Q: What is the target, and what is the starting binder?

A: The target is a KTSC domain-containing protein from Pontibacillus, possibly just one domain of it. The binder is a helical miniprotein of 70 residues.

Q: Here is the target sequence: MVQTTQFDQRKWNLKTFDKIGYDHDEKRLYIFYLNGSIVEFSNIEEGMVFQFIVSINKESFVKDTFYRYFLNRVIYKEASLSC

And here is the starting binder: MIEFKNKEELLKFFTYELKKRGLSPEYISQLVDLLEGDENSWLAERMMKNPEYREAFLEAVDKQKEEEEQ

A model of the two together, with the target as the first chain:
Amino acid sequence: MVQTTQFDQRKWNLKTFDKIGYDHDEKRLYIFYLNGSIVEFSNIEEGMVFQFIVSINKESFVKDTFYRYFLNRVIYKEASLSC
Amino acid sequence: MIEFKNKEELLKFFTYELKKRGLSPEYISQLVDLLEGDENSWLAERMMKNPEYREAFLEAVDKQKEEEEQ
């Protein structure tokens, strides 16, 4: 079951996304981008999710940790918003 | 550790623990507000029932703090 966490964009200084999802059973993390895209990251342990939740610079964390070290794919792209 | 009977007790617990760690009031407010929000009720409920989940969250805070001190 995917459980979501919503962040206040203003408080967390987020510009590209404000919501993540985590499937504890499958160890998959989802980033819900404001443009309608959803990106999946594989093999994300719960401890890493907590590291992300508490991180001060979440957009850098996604780029420098999730994209850099974990398999990822776009699983949804909003057709009306994409070029 | 025992289960918390409501979200307010959980938030008081985290506020106390985060203050002990010397974190800024602004950062403490950001983390506590995250747990207070109805949109994240699953996280708060799990932490109310599971001390190991609370401990994992605080470990993540401690690790974040250590990395900033380097």

Where do they meet?

A: The target's site includes a strand from Q3 to F7, helical residues K11, W12, E46, F50, Q51, I53 and V54, and loop residues H24 and S55 to N57. All structures and outcomes here are computed rather than measured, with rankings drawn from the predicted interfaces. Each trial is compared with the parent, the best design so far.

Q: The first trial changes the binder's Q to L at position 30 and G to S at 37. How does it fare?

A: It ranks higher and becomes the parent. In helix 2, L30 gives up glutamine's hydrogen bond to the backbone of target K11 but still lies against K11 and W12. Leucine plausibly suits their nonpolar surfaces, though S37, which makes no lasting contact, may contribute.

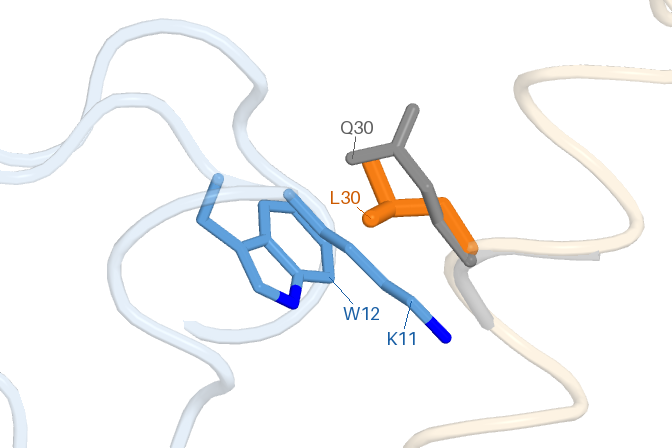
Q to L at position 30 beside target K11 and W12, with old side chains gray, new ones orange and target residues blue throughout the close-ups. In every panel, a dashed line is a polar contact in that particular model; some don't hold up in repeat predictions, and the text doesn't count them.

Q: What about S to A at 41, Y to R at 53 and E to R at 67?

A: This ranks higher, and all three carry forward. In helix 4, R53 turns tyrosine's hydrogen bond with target E46 into a salt bridge while still covering target F50. Charge pairing is a likely benefit, since A41 makes no steady contact and R67 only grazes the target.

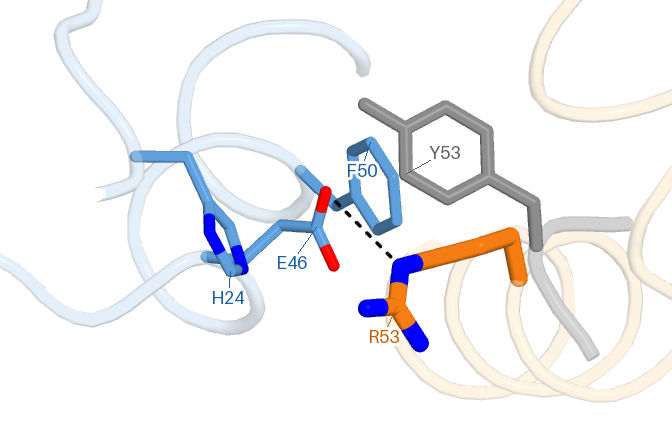
Y to R at position 53, with target H24, E46 and F50.

Q: And L to Y at 31, D to H at 33 and A to S at 56?

A: The ranking is about level, so the parent stays. Y31 gains a hydrogen bond to the backbone of target V54, but binder Y27 loses its own. H33 forfeits the salt bridge to target K11, while S56 still meets target F50. Gains and losses may cancel.

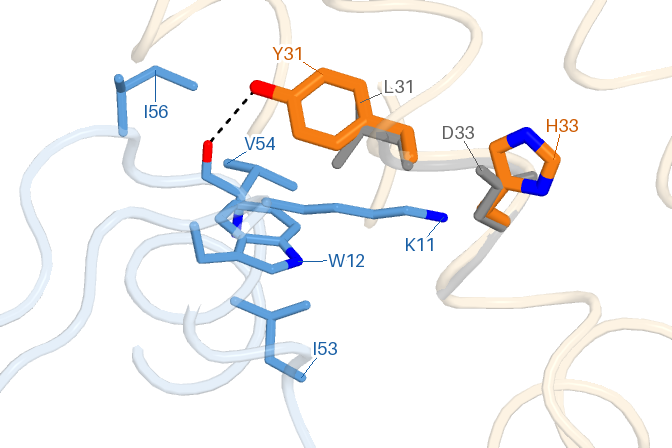
L to Y at 31 and D to H at 33, with target K11, W12, I53, V54 and I56.

Q: Suppose L goes to P at 31, L to V at 34 and F to L at 57?

A: That ranks far lower. P31 keeps little of leucine's contact with target W12 and V54, and proline may distort helix 2. V34 adds contact with W12, but L57 no longer reaches target I53.

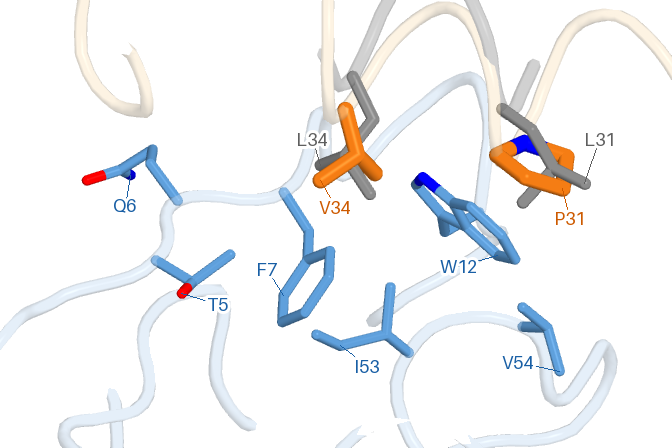
L to V at 34 and L to P at 31, with target T5, Q6, F7, W12, I53 and V54.

Q: How about L to V at 34, M to E at 47, A to V at 56 and V to I at 61?

A: It ranks lower. The binder shifts, and although V34 touches more of the target, V56 leaves target F50 and I61 leaves target V54. E47, in helix 3, puts a negative charge near target E46, which is probably unfavorable.

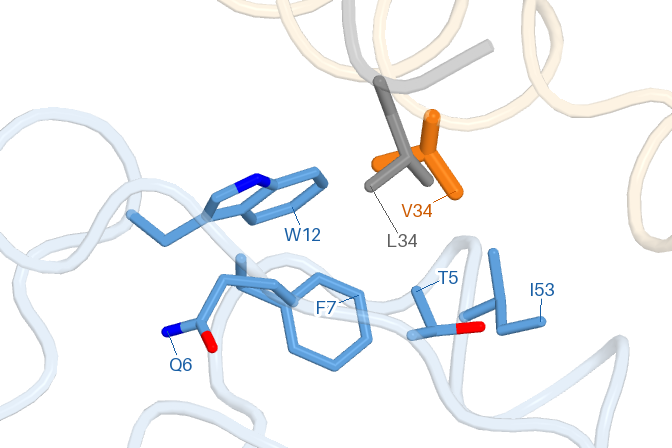
L to V at 34, with target T5, Q6, F7, W12 and I53.

Q: What comes of L to F at 34, N to S at 40 and F to Y at 57?

A: A lower rank. F34 extends beyond target F7 to T5 and I53, but Y57 loses I53. In the loop, S40 drops asparagine's hydrogen bond to the backbone of target Q6, perhaps because serine is too short.

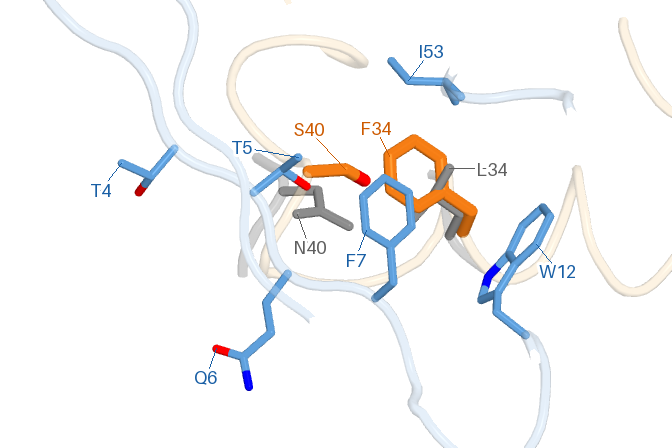
L to F at 34 and N to S at 40, with target T4, T5, Q6, F7, W12 and I53.

Q: And D to E at 33 with A to R at 56?

A: The rank hardly moves, and the parent is kept. E33 preserves the salt bridge to target K11. R56 adds one to target E46, which binder R46 and R53 already pair with, so it may be redundant.

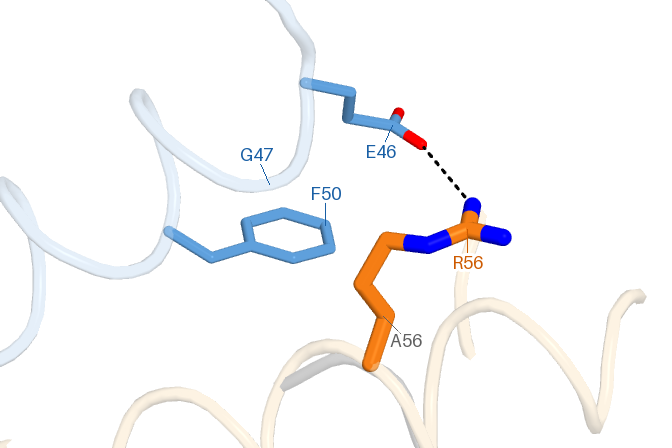
A to R at 56, with target E46, G47 and F50.

Q: What happens with W to H at 42 and A to L at 56?

A: The design ranks lower. In helix 3, W42 lies along target Q3 and T4 and hydrogen-bonds to the T4 backbone; the smaller histidine does neither. L56 leaves target F50 and the binder shifts, so either replacement could be responsible.

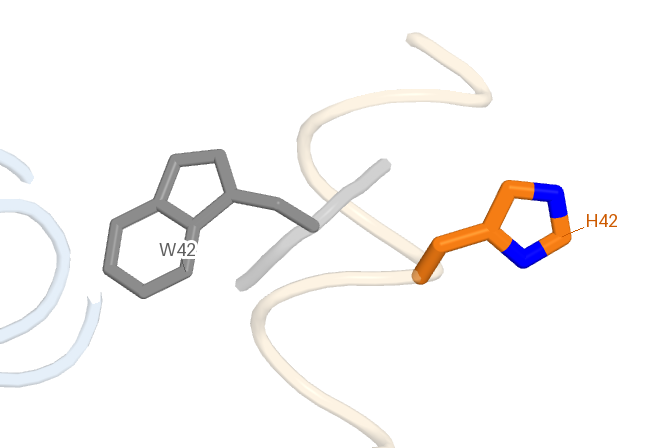
W to H at 42, with the old binder laid onto the new pose and no target residue near enough to draw.

Q: What about Q to E at 64 and E to L at 68?

A: The pair ranks higher, giving a new parent. Late in helix 4, E64 keeps glutamine's contact with target S55, reaches V54 and hydrogen-bonds to the backbone of I56. Carboxylates accept backbone hydrogen bonds well, which may explain the gain, since L68 touches I56 less than glutamate does.

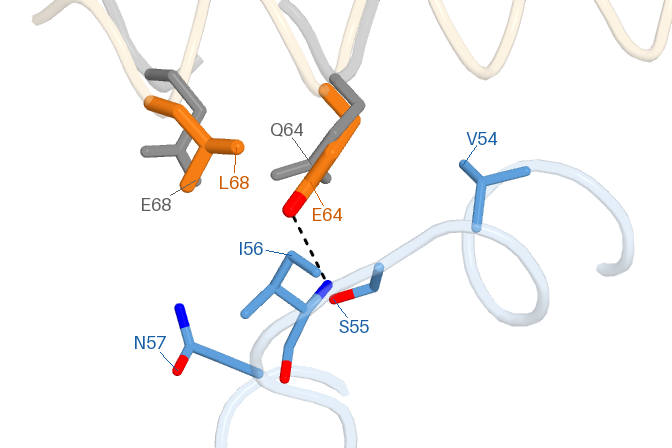
Q to E at 64 and E to L at 68, with target V54, S55, I56 and N57.

Q: And L to M at 43, F to Y at 57 and A to L at 60?

A: This one ranks lower. M43 settles closer against target F50 and I53, but Y57 again loses I53 and L60 loses target V54. Binder R53 and A56 also come away from F50, suggesting that the added bulk crowds helix 4.

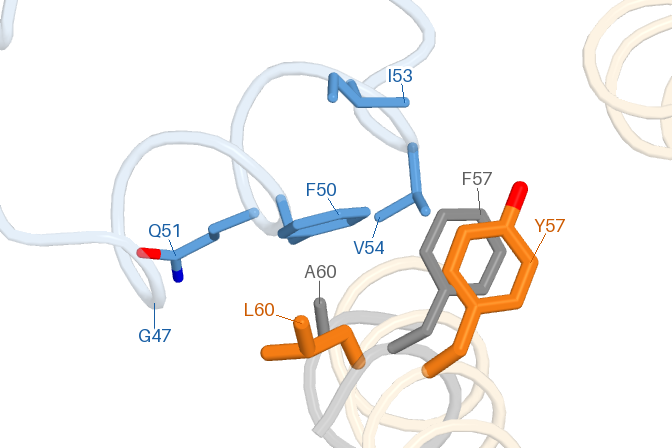
A to L at 60 and F to Y at 57, with target G47, F50, Q51, I53 and V54.

Q: How do E to S at 39, L to I at 43 and R to I at 53 compare?

A: They rank below the parent. The binder's new isoleucine at 53 still meets target F50 but cannot form arginine's salt bridge with target E46, a likely cost. S39 loosens contact with target Q6, and I43 only brushes the target.

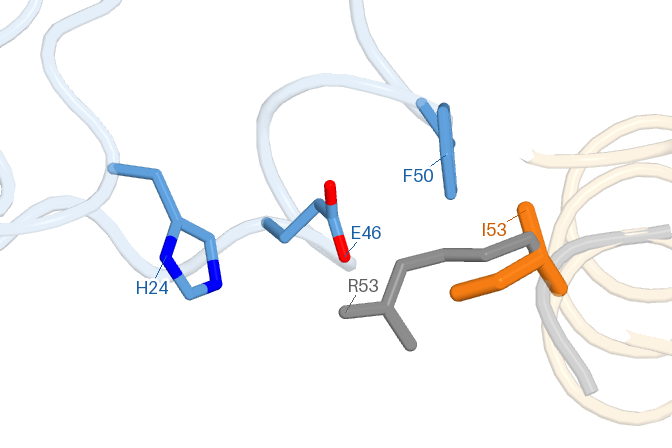
R to I at 53, with target H24, E46 and F50.

Q: What of E to Q at 39 and N to Y at 40?

A: Here the rank is far lower. Y40 retains the hydrogen bond to target Q6 and reaches F7, while Q39 only skims the strand. Elsewhere, binder L31, M47 and F57 lose nonpolar contacts as L34 gains some. The contacts don't fully explain so large a drop.

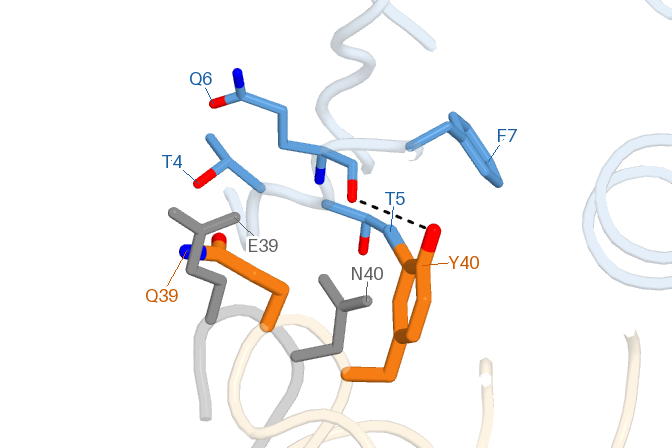
N to Y at 40 and E to Q at 39, with target T4, T5, Q6 and F7.

Q: And L to D at 30, L to F at 34 and R to N at 46?

A: The trial ranks lower. D30 keeps leucine's neighbors but places a charge against the ring of target W12, and N46 loses the salt bridge to target E46. These probably outweigh any benefit from the wider reach of F34.

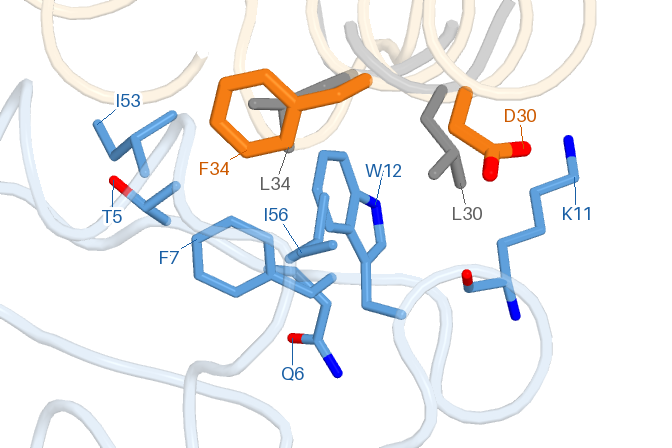
L to F at 34 and L to D at 30, with target T5, Q6, F7, K11, W12, I53 and I56.

Q: What about M to F at 47, N to S at 50, F to W at 57 and D to E at 62?

A: The combination ranks higher and becomes the parent. F47 still meets target F50, and W57 still spans target F50, I53 and V54. Binder S50 and E62 make no steady contact. Larger aromatic surfaces may fill this hydrophobic patch better, but no new contact accounts for the gain.

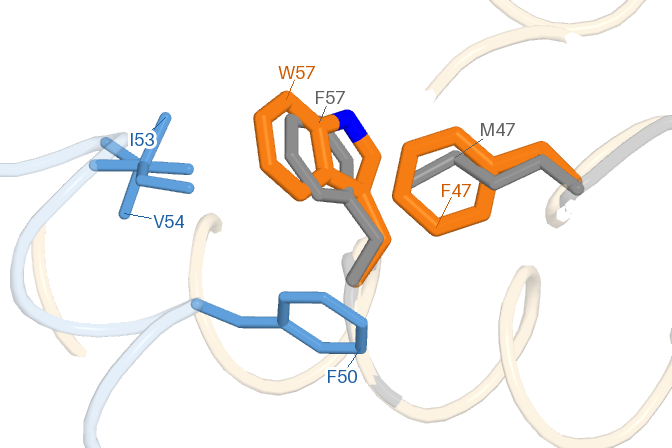
F to W at 57 and M to F at 47, with target F50, I53 and V54.

Q: Suppose R returns to Y at 53 and E to Q at 64?

A: The result ranks far lower. Y53 offers target E46 a hydrogen bond in place of a salt bridge, and Q64 loses target V54 and the bond to the I56 backbone. This suggests that at least one of these charged residues matters considerably.

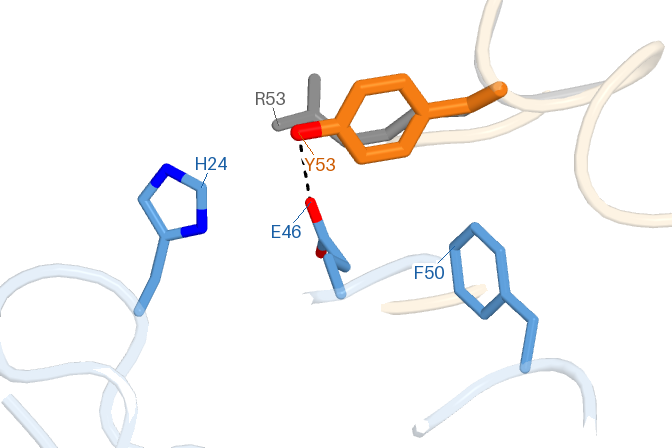
R to Y at 53, with target H24, E46 and F50.

Q: And L to Q at 30, D to E at 33, S to G at 37 and R to Y at 53?

A: It also ranks far lower. Q30 regains its hydrogen bond to target K11, E33 keeps that lysine's salt bridge, and G37 makes no steady contact. Y53 again gives up charge pairing with target E46, a recurring suspect, though never changed alone.

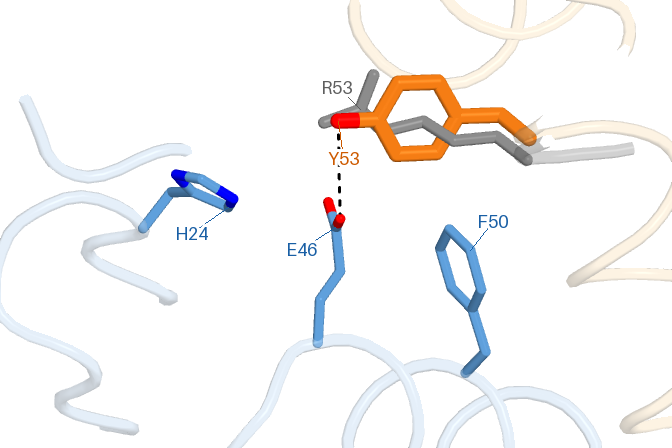
R to Y at 53, shown near target H24, E46 and F50.

Q: What follows from Y to W at 27, L to Y at 31, E to R at 39 and K to R at 63?

A: The rank is lower. W27 loses tyrosine's hydrogen bond to the backbone of target V54, though Y31 supplies one. R39 still touches target Q6, and R63 gains a hydrogen bond to target Q51. The contacts leave this decline unexplained.

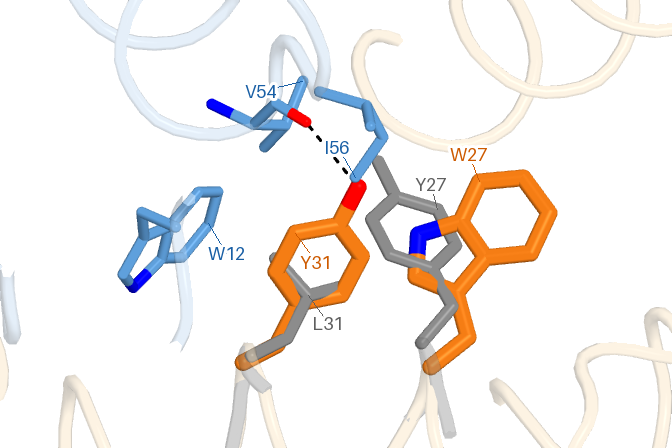
L to Y at 31 and Y to W at 27, with target W12, V54 and I56.

Q: And F to W at 47 with A to D at 60?

A: That ranks far lower. W47 still meets target F50, but D60 loses alanine's contact with that ring, as does binder A56. A carboxylate beside this hydrophobic patch is probably costly, although the bulkier W47 may share the blame.

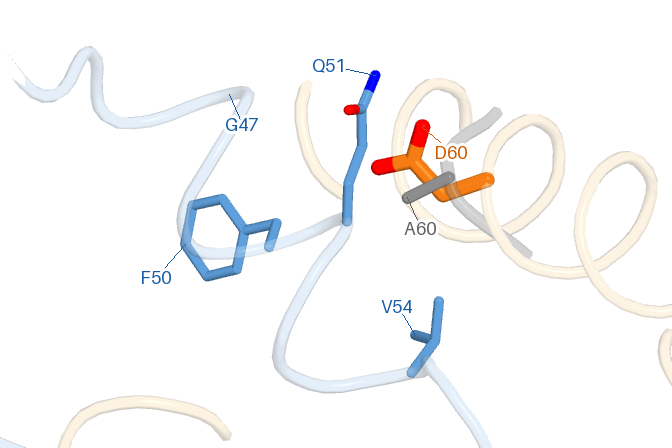
A to D at 60, with target G47, F50, Q51 and V54.

Q: Which design comes out best?

A: The parent that introduces F47 and W57 and carries all the earlier accepted replacements. It ranks far higher than the start, with a confidently predicted interface.

Its sequence is: MIEFKNKEELLKFFTYELKKRGLSPEYISLLVDLLESDENAWLAERFMKSPERREAWLEAVEKEKERLEQ

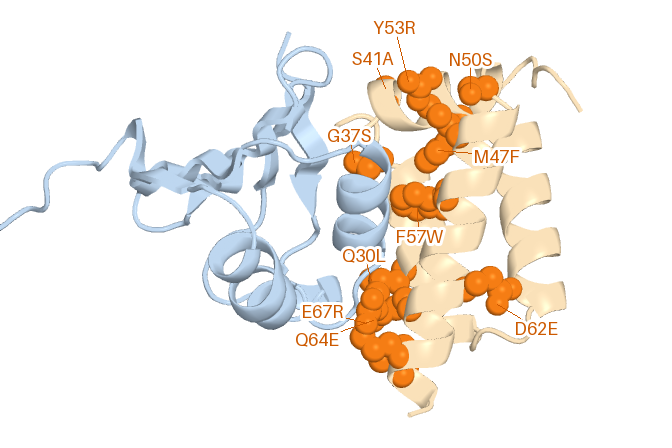
The final complex, with the target pale blue, the binder pale orange and side chains differing from the start as orange spheres.

Q: What does this target want from a binder?

A: The predictions favor nonpolar cover with polar anchors around it. Binder L30, L31 and L34 cover target W12 and F7, while aromatic F47 and W57 meet the patch around target F50, with a small alanine at 60. Binder R46 and R53 pair with target E46, and an acid at 33 pairs with target K11. Binder Y27, N40, W42 and E64 hydrogen-bond to the target's backbone.

They disfavor proline at 31, acids at 30, 47 or 60, leucine or tyrosine at 57, branched nonpolar side chains at 56, and giving up R53 or W42. Because replacements come in groups, each preference is an inference, and extra contacts alone do not ensure a higher rank.